User: The target is a ribonuclease HI family protein from Chloroflexota.

Target sequence: MRDPAPKSESPDTAYEIIFDGGAIGNPGKGYGSFVIRNADGMVKRQRVEFGDWVTNNQAEYRTLIEALLWLQTFAGECARSVAITIYGDSVLVINQIEGNWKVRNSKLMPLFSEATALLAQFGEVRLKWQPRAASVRVLGH

Starting minibinder: QFPYDMDEYDLLFAPFRDDDIPDDYADDPDSEDILDSLDLSPDNLRRRREAYEAFMNDPRISPRQKRLARRFFRRLLRRAQ

Folding the sequences together gives this model.
């Protein structure tokens, strides 16, 4: 047996993502924030801004995409071994990604396509809806 | 943490339980995707009406939240015609 791989470069553990996005004015100025955590605690906390003319659900999608991009980079080649549980408070986004609801809105379709392509890079993925209050408790706002 | 095991009929009204739901949520252009996705056959419409009525009868829900849910449900009924 040769030297064992360094522990820090091979995350095969489960991660939680909690994300929330929104807009002032819907459409209006878009924001989001997310946290990523594992059994050892907080791995990443991030706020993002998306500019004007963004709806609440566009901001939700874009925030999730930012979280997934960060996690993909963080996991690197180990992404296929990563399990993710994702919590969000948009019933639309959760159900569209899970395939329960159609995506017909032309502004949401490219976001849906990007989010699902990123999710396919990981091992097991579960999405869970939660009330906004639960998201705010973790994310702050 | 609220689990995702809420049934699909109750989940449709879950956003209206948040005190800070936007006034225009029921008319949000993105919500057309929700309405386009729903099975509005008579059997499913009956179950959706039951979930709506359970929501409207919940004393913890404010009059404002009920007004917004009613506006959304009327859109759903118009789509079902």
């Amino acid at each position: 047996m040769r030297d064992p791989a360094p522990k820090s470069e091979s995350p095969d553990t489960a991660y939680e993502i909690i994300f929330d996005g929104g807009a002032i004015g819907n459409p209006g100025k878009g924001y989001g924030s997310f946290v990523i955590r594992n059994a050892d605690g907080m791995v990443k906390r991030q706020r993002v801004e998306f500019g004007d003319w963004v709806t609440n659900n566009q901001a939700e999608y874009r925030t999730l995409i930012e979280a997934l991009l960060w996690l993909q980079t963080f996991a690197g080649e180990c992404a296929r071994s990563v399990a993710i549980t994702i919590y969000g408070d948009s019933v639309l986004v959760i159900n569209q990604i899970e395939g329960n609801w159609k995506v017909r809105n032309s502004k949401l379709m490219p976001l849906f396509s990007e989010a699902t392509a990123l999710l396919a890079q990981f091992g097991e993925v579960r999405l869970k809806w939660q009330p906004r209050a639960a998201s705010v408790r973790v994310l702050g706002h | 943490q609220f689990p995702y095991d809420m049934d699909e009929y109750d989940l449709l009204f879950a956003p209206f339980r948040d005190d800070d739901i936007p006034d225009d949520y029921a008319d949000d252009p993105d919500s057309e995707d929700i309405l386009d996705s729903l099975d509005l056959s008579p059997d499913n419409l009956r179950r959706r009406r039951e979930a709506y009525e359970a929501f409207m009868n919940d004393p913890r829900i404010s009059p404002r939240q009920k007004r917004l849910a009613r506006r959304f449900f009327r859109r759903l009924l118009r789509r079902a015609q």

Advisor: The structures are computer models, and every effect on binding is predicted from them rather than measured.

User: What does Y25K/D33N do?

Advisor: Predicted binding is weaker, so the starting design remains the current lead. The binder's Asp33 hydrogen-bonds to the target's Gln96 and the backbone of Arg104 and Asn105, whereas Asn33, in a shifted pose, only grazes the target's Asn57 and Leu92. Binder position 25 loses a faint contact with the target's Val91. The lost hydrogen bonds may matter, but the two mutations cannot be separated here.

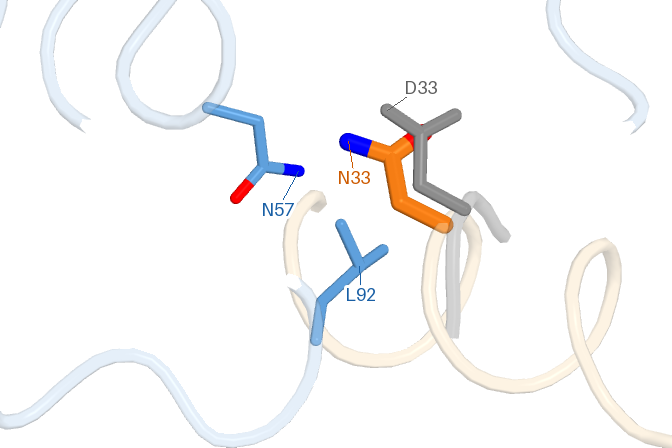
D33N near the target's Asn57 and Leu92, with the old binder overlaid on the new pose, the old side chain gray, the new one orange and target residues blue. Here and below, any dashes link polar atoms that lie close in one sampled model; the text counts only contacts that most of the models share.

User: What about F2Y?

Advisor: The design ranks about the same, and the mutation is not kept. Phe2, near the binder's N-terminus, has no stable contact, while Tyr2 lies against the target's Trp129 and Pro131. The added contact brings no clear predicted benefit.

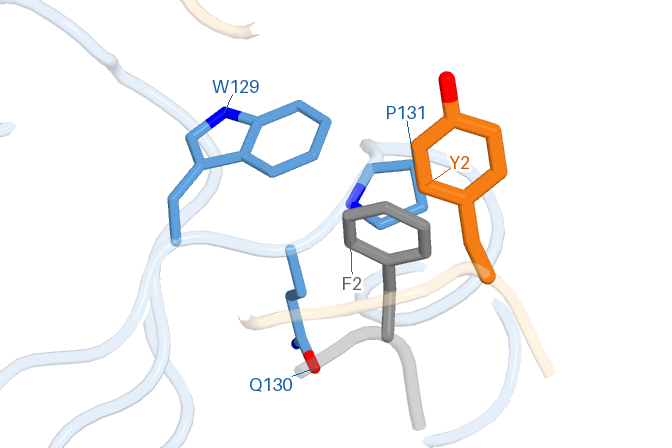
F2Y with the target's Trp129, Gln130 and Pro131.

User: And Y4Q/L38Y?

Advisor: This design comes out far behind in the prediction. In the current lead, the binder's loop residues Tyr4 and Leu38 lightly touch the target's Trp129 and Trp101, respectively. The variant has no reliable pose, so its contacts cannot tell us which mutation is responsible.

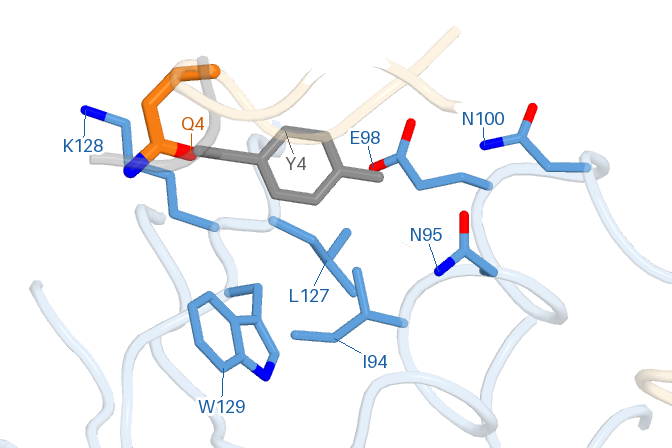
Y4Q with nearby target residues, including Asn95, Lys128 and Trp129.

User: How does E8P fare?

Advisor: It is expected to enhance affinity greatly, and this design becomes the current lead. Glu8, in the binder's first helix, makes no lasting contact, but Pro8 rests against the target's Asn100. The pose also shifts: the binder's Asp30 trades the target's Asn105 and Leu108 for hydrogen bonds to Asn26 and Asn56, and the binder's Asp33 loses its bond to Gln96. Proline restricts the backbone and can suit the start of a helix, so it may help through both shape and contact.

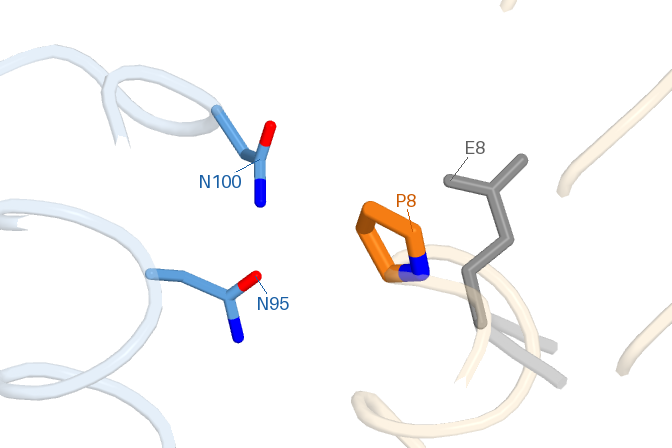
E8P with the target's Asn95 and Asn100.

User: What happens with R17M?

Advisor: The design ranks lower and is dropped. Neither arginine nor methionine at this position in the binder's first helix keeps contact with the target. Elsewhere, the binder's Asp30 loses its hydrogen bonds to the target's Asn57, but nothing at position 17 directly explains the result.

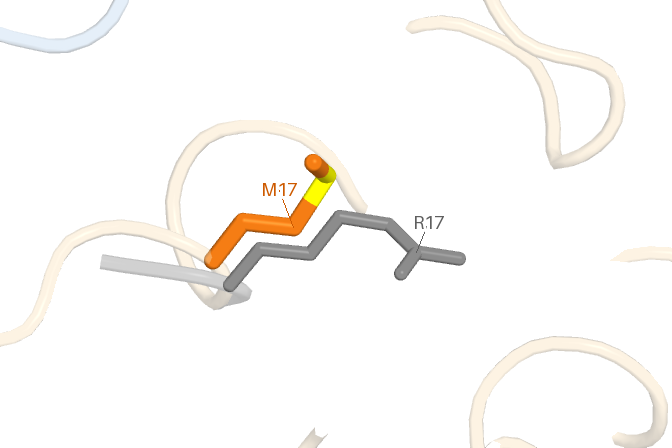
R17M, with no target residue close enough to show.

User: And D28S/P29V?

Advisor: Predicted binding is stronger, and both mutations join E8P in the current lead. Where the binder's second helix begins, Asp28 and Pro29 only brush the target's loop around Asn26 and Pro27. Ser28 makes no regular contact, while Val29 sits against the target's Thr55, and the binder's Met6 now reaches the target's Trp129. Valine's branched side chain may suit the threonine, though neither mutation can be credited alone. The binder's Asp30 lets go of the target's Asn57 here too, so that loss need not be costly.

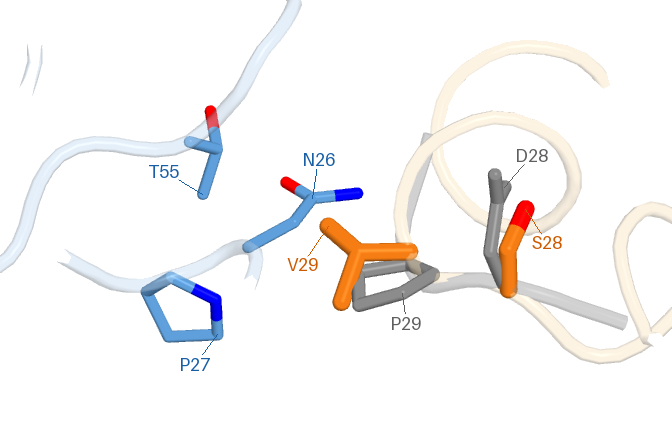
D28S/P29V with the target's Asn26, Pro27 and Thr55.

User: What does A14D do?

Advisor: The design is predicted to bind much more weakly, so it is set aside. Ala14, in the binder's first helix, lies against the target's Trp129, and Asp14 does too. The likely problem is chemical: a carboxylate pressed against an aromatic ring gives up water without gaining a good partner, a cost that alanine's methyl group avoids.

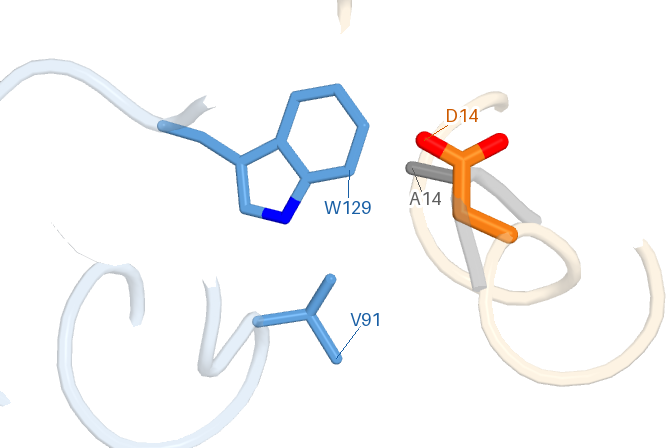
A14D with the target's Val91 and Trp129.

User: What about L38Y by itself?

Advisor: It is expected to reduce affinity sharply, and the current lead stays. The binder's Leu38 now sits firmly against the target's Trp101. Tyr38 keeps that contact, although the binder's Met6 loses the target's Trp129. A large, flat ring may fit here less well than leucine does. This mutation could also have contributed to the Y4Q/L38Y result.

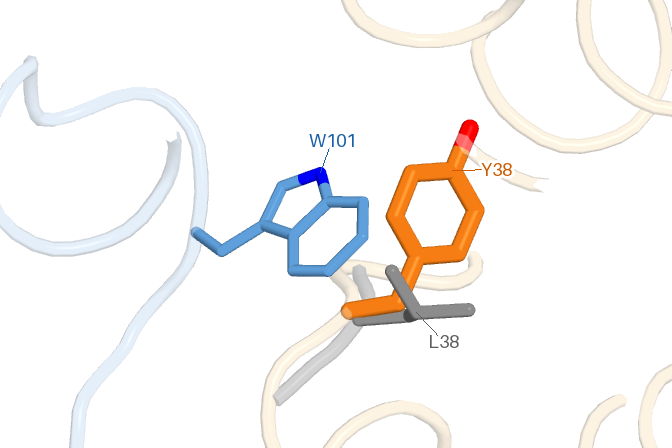
L38Y with the target's Trp101.

User: And D33N alone?

Advisor: It ranks far lower and is not kept. In the current lead, Asp33 on the binder's second helix hydrogen-bonds to the target's Asn57 and Asn105 and touches Leu92. Asn33 touches the target's Leu92 and Leu108 but makes neither bond. Since the two side chains are almost the same size, the charged carboxylate, with its two acceptor oxygens, is probably what counts. That also fits the Y25K/D33N result.

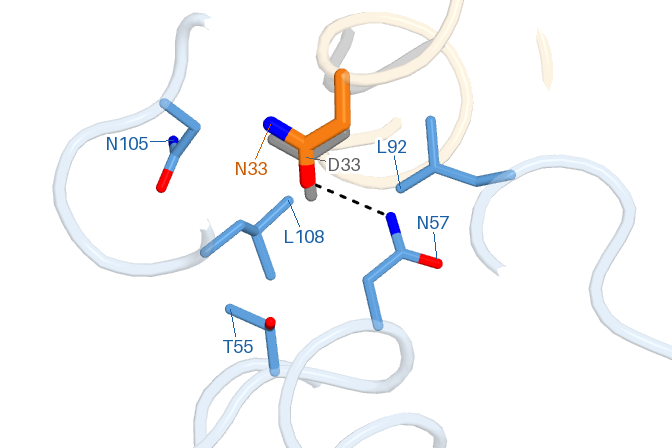
D33N with the target's Thr55, Asn57, Leu92, Asn105 and Leu108.

User: How does L11Y compare?

Advisor: Predicted binding is essentially unchanged, so leucine stays. Leu11, in the binder's first helix, touches the target's Val91 and Trp129, while Tyr11 keeps only Trp129. The pose shifts, bringing the binder's Pro3 against the target's Pro131 and letting the binder's Asp10 hydrogen-bond to the target's Asn95 and Trp101. These gains may offset the loss.

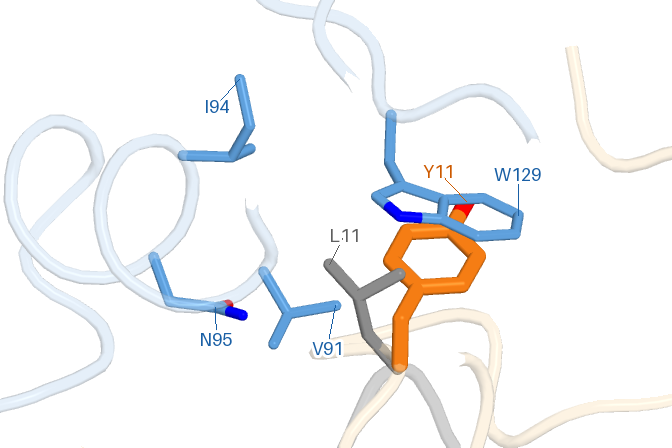
L11Y with the target's Val91, Ile94, Asn95 and Trp129.

User: What about L12I/L38F?

Advisor: The pair falls far behind in the prediction and is discarded. Both binder leucines lean on the target's Trp101. Ile12 hardly reaches it, Phe38 has no stable contact, and the binder's Leu11 loses the target's Val91. Both replacements are hydrophobic, which suggests that shape matters around this tryptophan, though the blame cannot be divided between them.

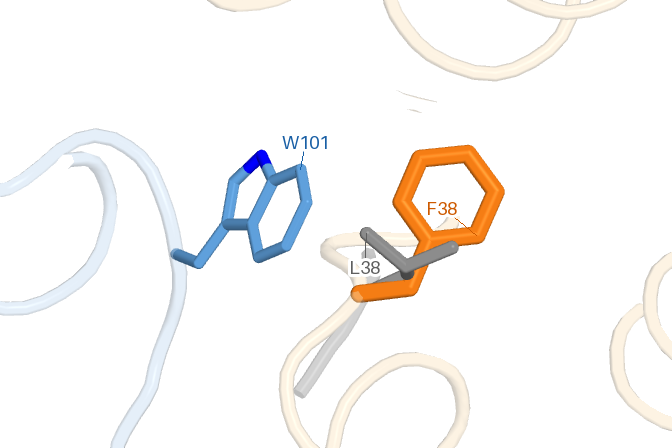
L38F with the target's Trp101.

User: And I21V?

Advisor: The design ranks level with the current lead, which is retained. This binder loop position has no sustained contact with the target as either isoleucine or valine, so removing one carbon plausibly matters little.

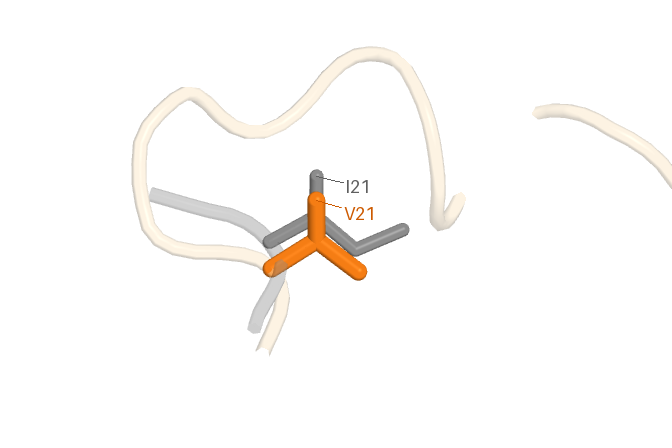
I21V, with no target residue near enough to draw.

User: What does L12K do?

Advisor: Predicted binding is far weaker, and the mutation is dropped. The binder's Leu12 covers part of the target's Trp101, while the lysine variant cannot be placed on the target with confidence. Putting a charge into this hydrophobic contact is a likely cause. Lysine can interact favorably with aromatic rings, but there is no sign of that here.

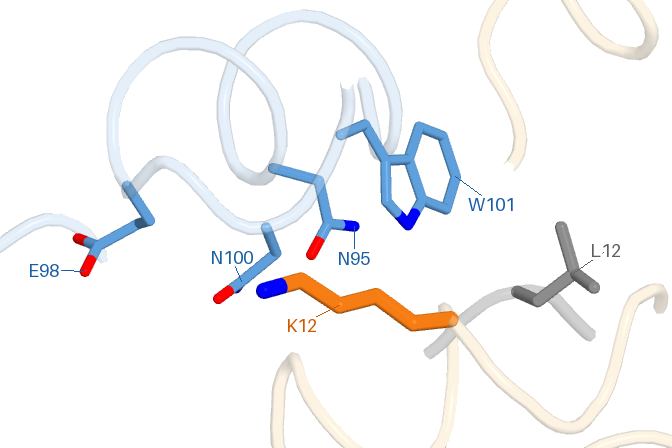
L12K with the target's Asn95, Glu98, Asn100 and Trp101, the variant overlaid on the earlier design's pose.

User: How about S37L?

Advisor: This design ranks much lower, leaving the current lead in place. Ser37, in the binder's second helix, touches the target's Trp101 and hydrogen-bonds to its Gln96 and the backbone of Lys102. The two backbones also bond directly there. The leucine variant has no dependable pose, probably because leucine lacks the hydroxyl and needs more room than the site offers.

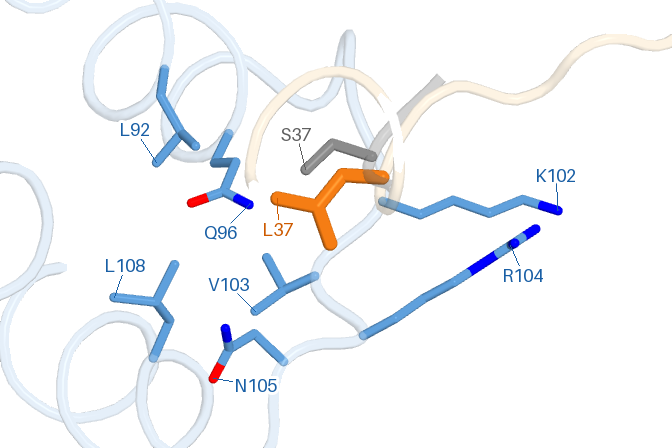
S37L with surrounding target residues, including Gln96, Lys102 and Val103.

User: And D30L/L38V?

Advisor: The design is predicted to bind far more weakly and is not carried forward. In the current lead, the binder's Asp30 hydrogen-bonds to the target's Asn26 and Asn56, and the binder's Leu38 meets the target's Trp101. The variant's pose is too uncertain to read. Leu30 cannot make those side-chain bonds, and Val38 has a shorter reach, so either or both could be responsible.

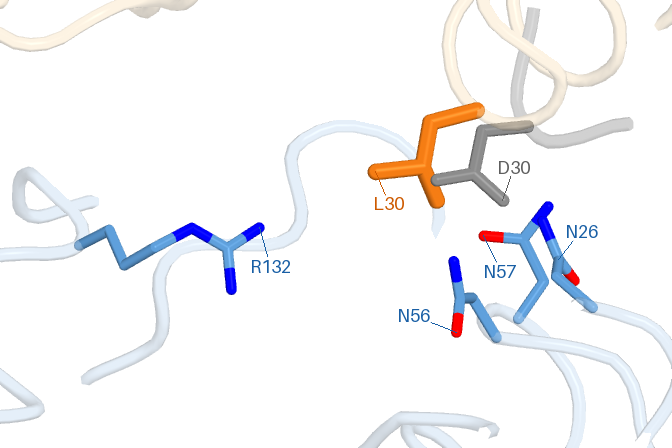
D30L with the target's Asn26, Asn56, Asn57 and Arg132.

User: What happens with L11M?

Advisor: It comes out ahead in the prediction and becomes the current lead. The binder's Met11 touches the target's Val91 and Trp129, just as Leu11 does, while the binder's Met6 loses Trp129. The contacts alone do not explain the gain, though a flexible, unbranched side chain may settle better against these two residues.

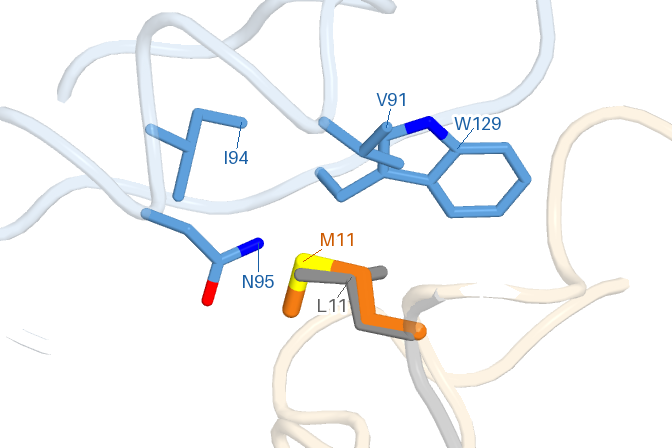
L11M with the target's Val91, Ile94, Asn95 and Trp129.

User: Which design is best overall?

Advisor: The one carrying E8P/L11M/D28S/P29V. Its predicted binding is far stronger than the starting design's, and its interface is modelled with confidence.

Its sequence: QFPYDMDPYDMLFAPFRDDDIPDDYADSVDSEDILDSLDLSPDNLRRRREAYEAFMNDPRISPRQKRLARRFFRRLLRRAQ

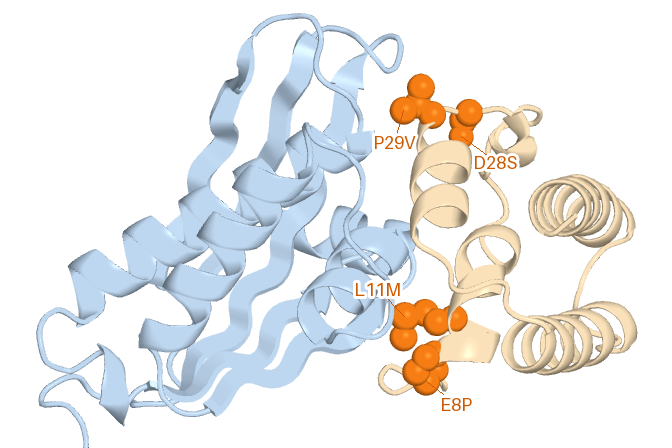
The whole final complex, with the target pale blue, the binder pale orange and side chains that differ from the start as orange spheres.

User: What does this target want from a binder?

Advisor: The predictions favor well-fitted nonpolar side chains around the target's two interface tryptophans. At the target's Val91 and Trp129, the binder offers Met11, a small Ala14 and Pro15, with Phe2 and Tyr4 along the neighboring strand and loop. At the target's Trp101, it offers Leu12, Ile34 and Leu38, though Ile34, like Pro15, is never varied. The binder's Pro8, beside the target's Asn100, brings the largest predicted gain, and Ser28 with Val29 is favored as a pair near the target's Thr55.

The target's polar patch favors short hydrogen-bonding side chains: the binder's Asp33 for Asn57 and Asn105, its Ser37 for Gln96 and the Lys102 backbone, and probably its Asp30 for Asn26 and Asn56.

The predictions argue against lysine at binder position 12, aspartate at 14, methionine at 17, asparagine at 33 and leucine at 37. They also favor keeping leucine at 38, since every design that replaces it ranks far lower.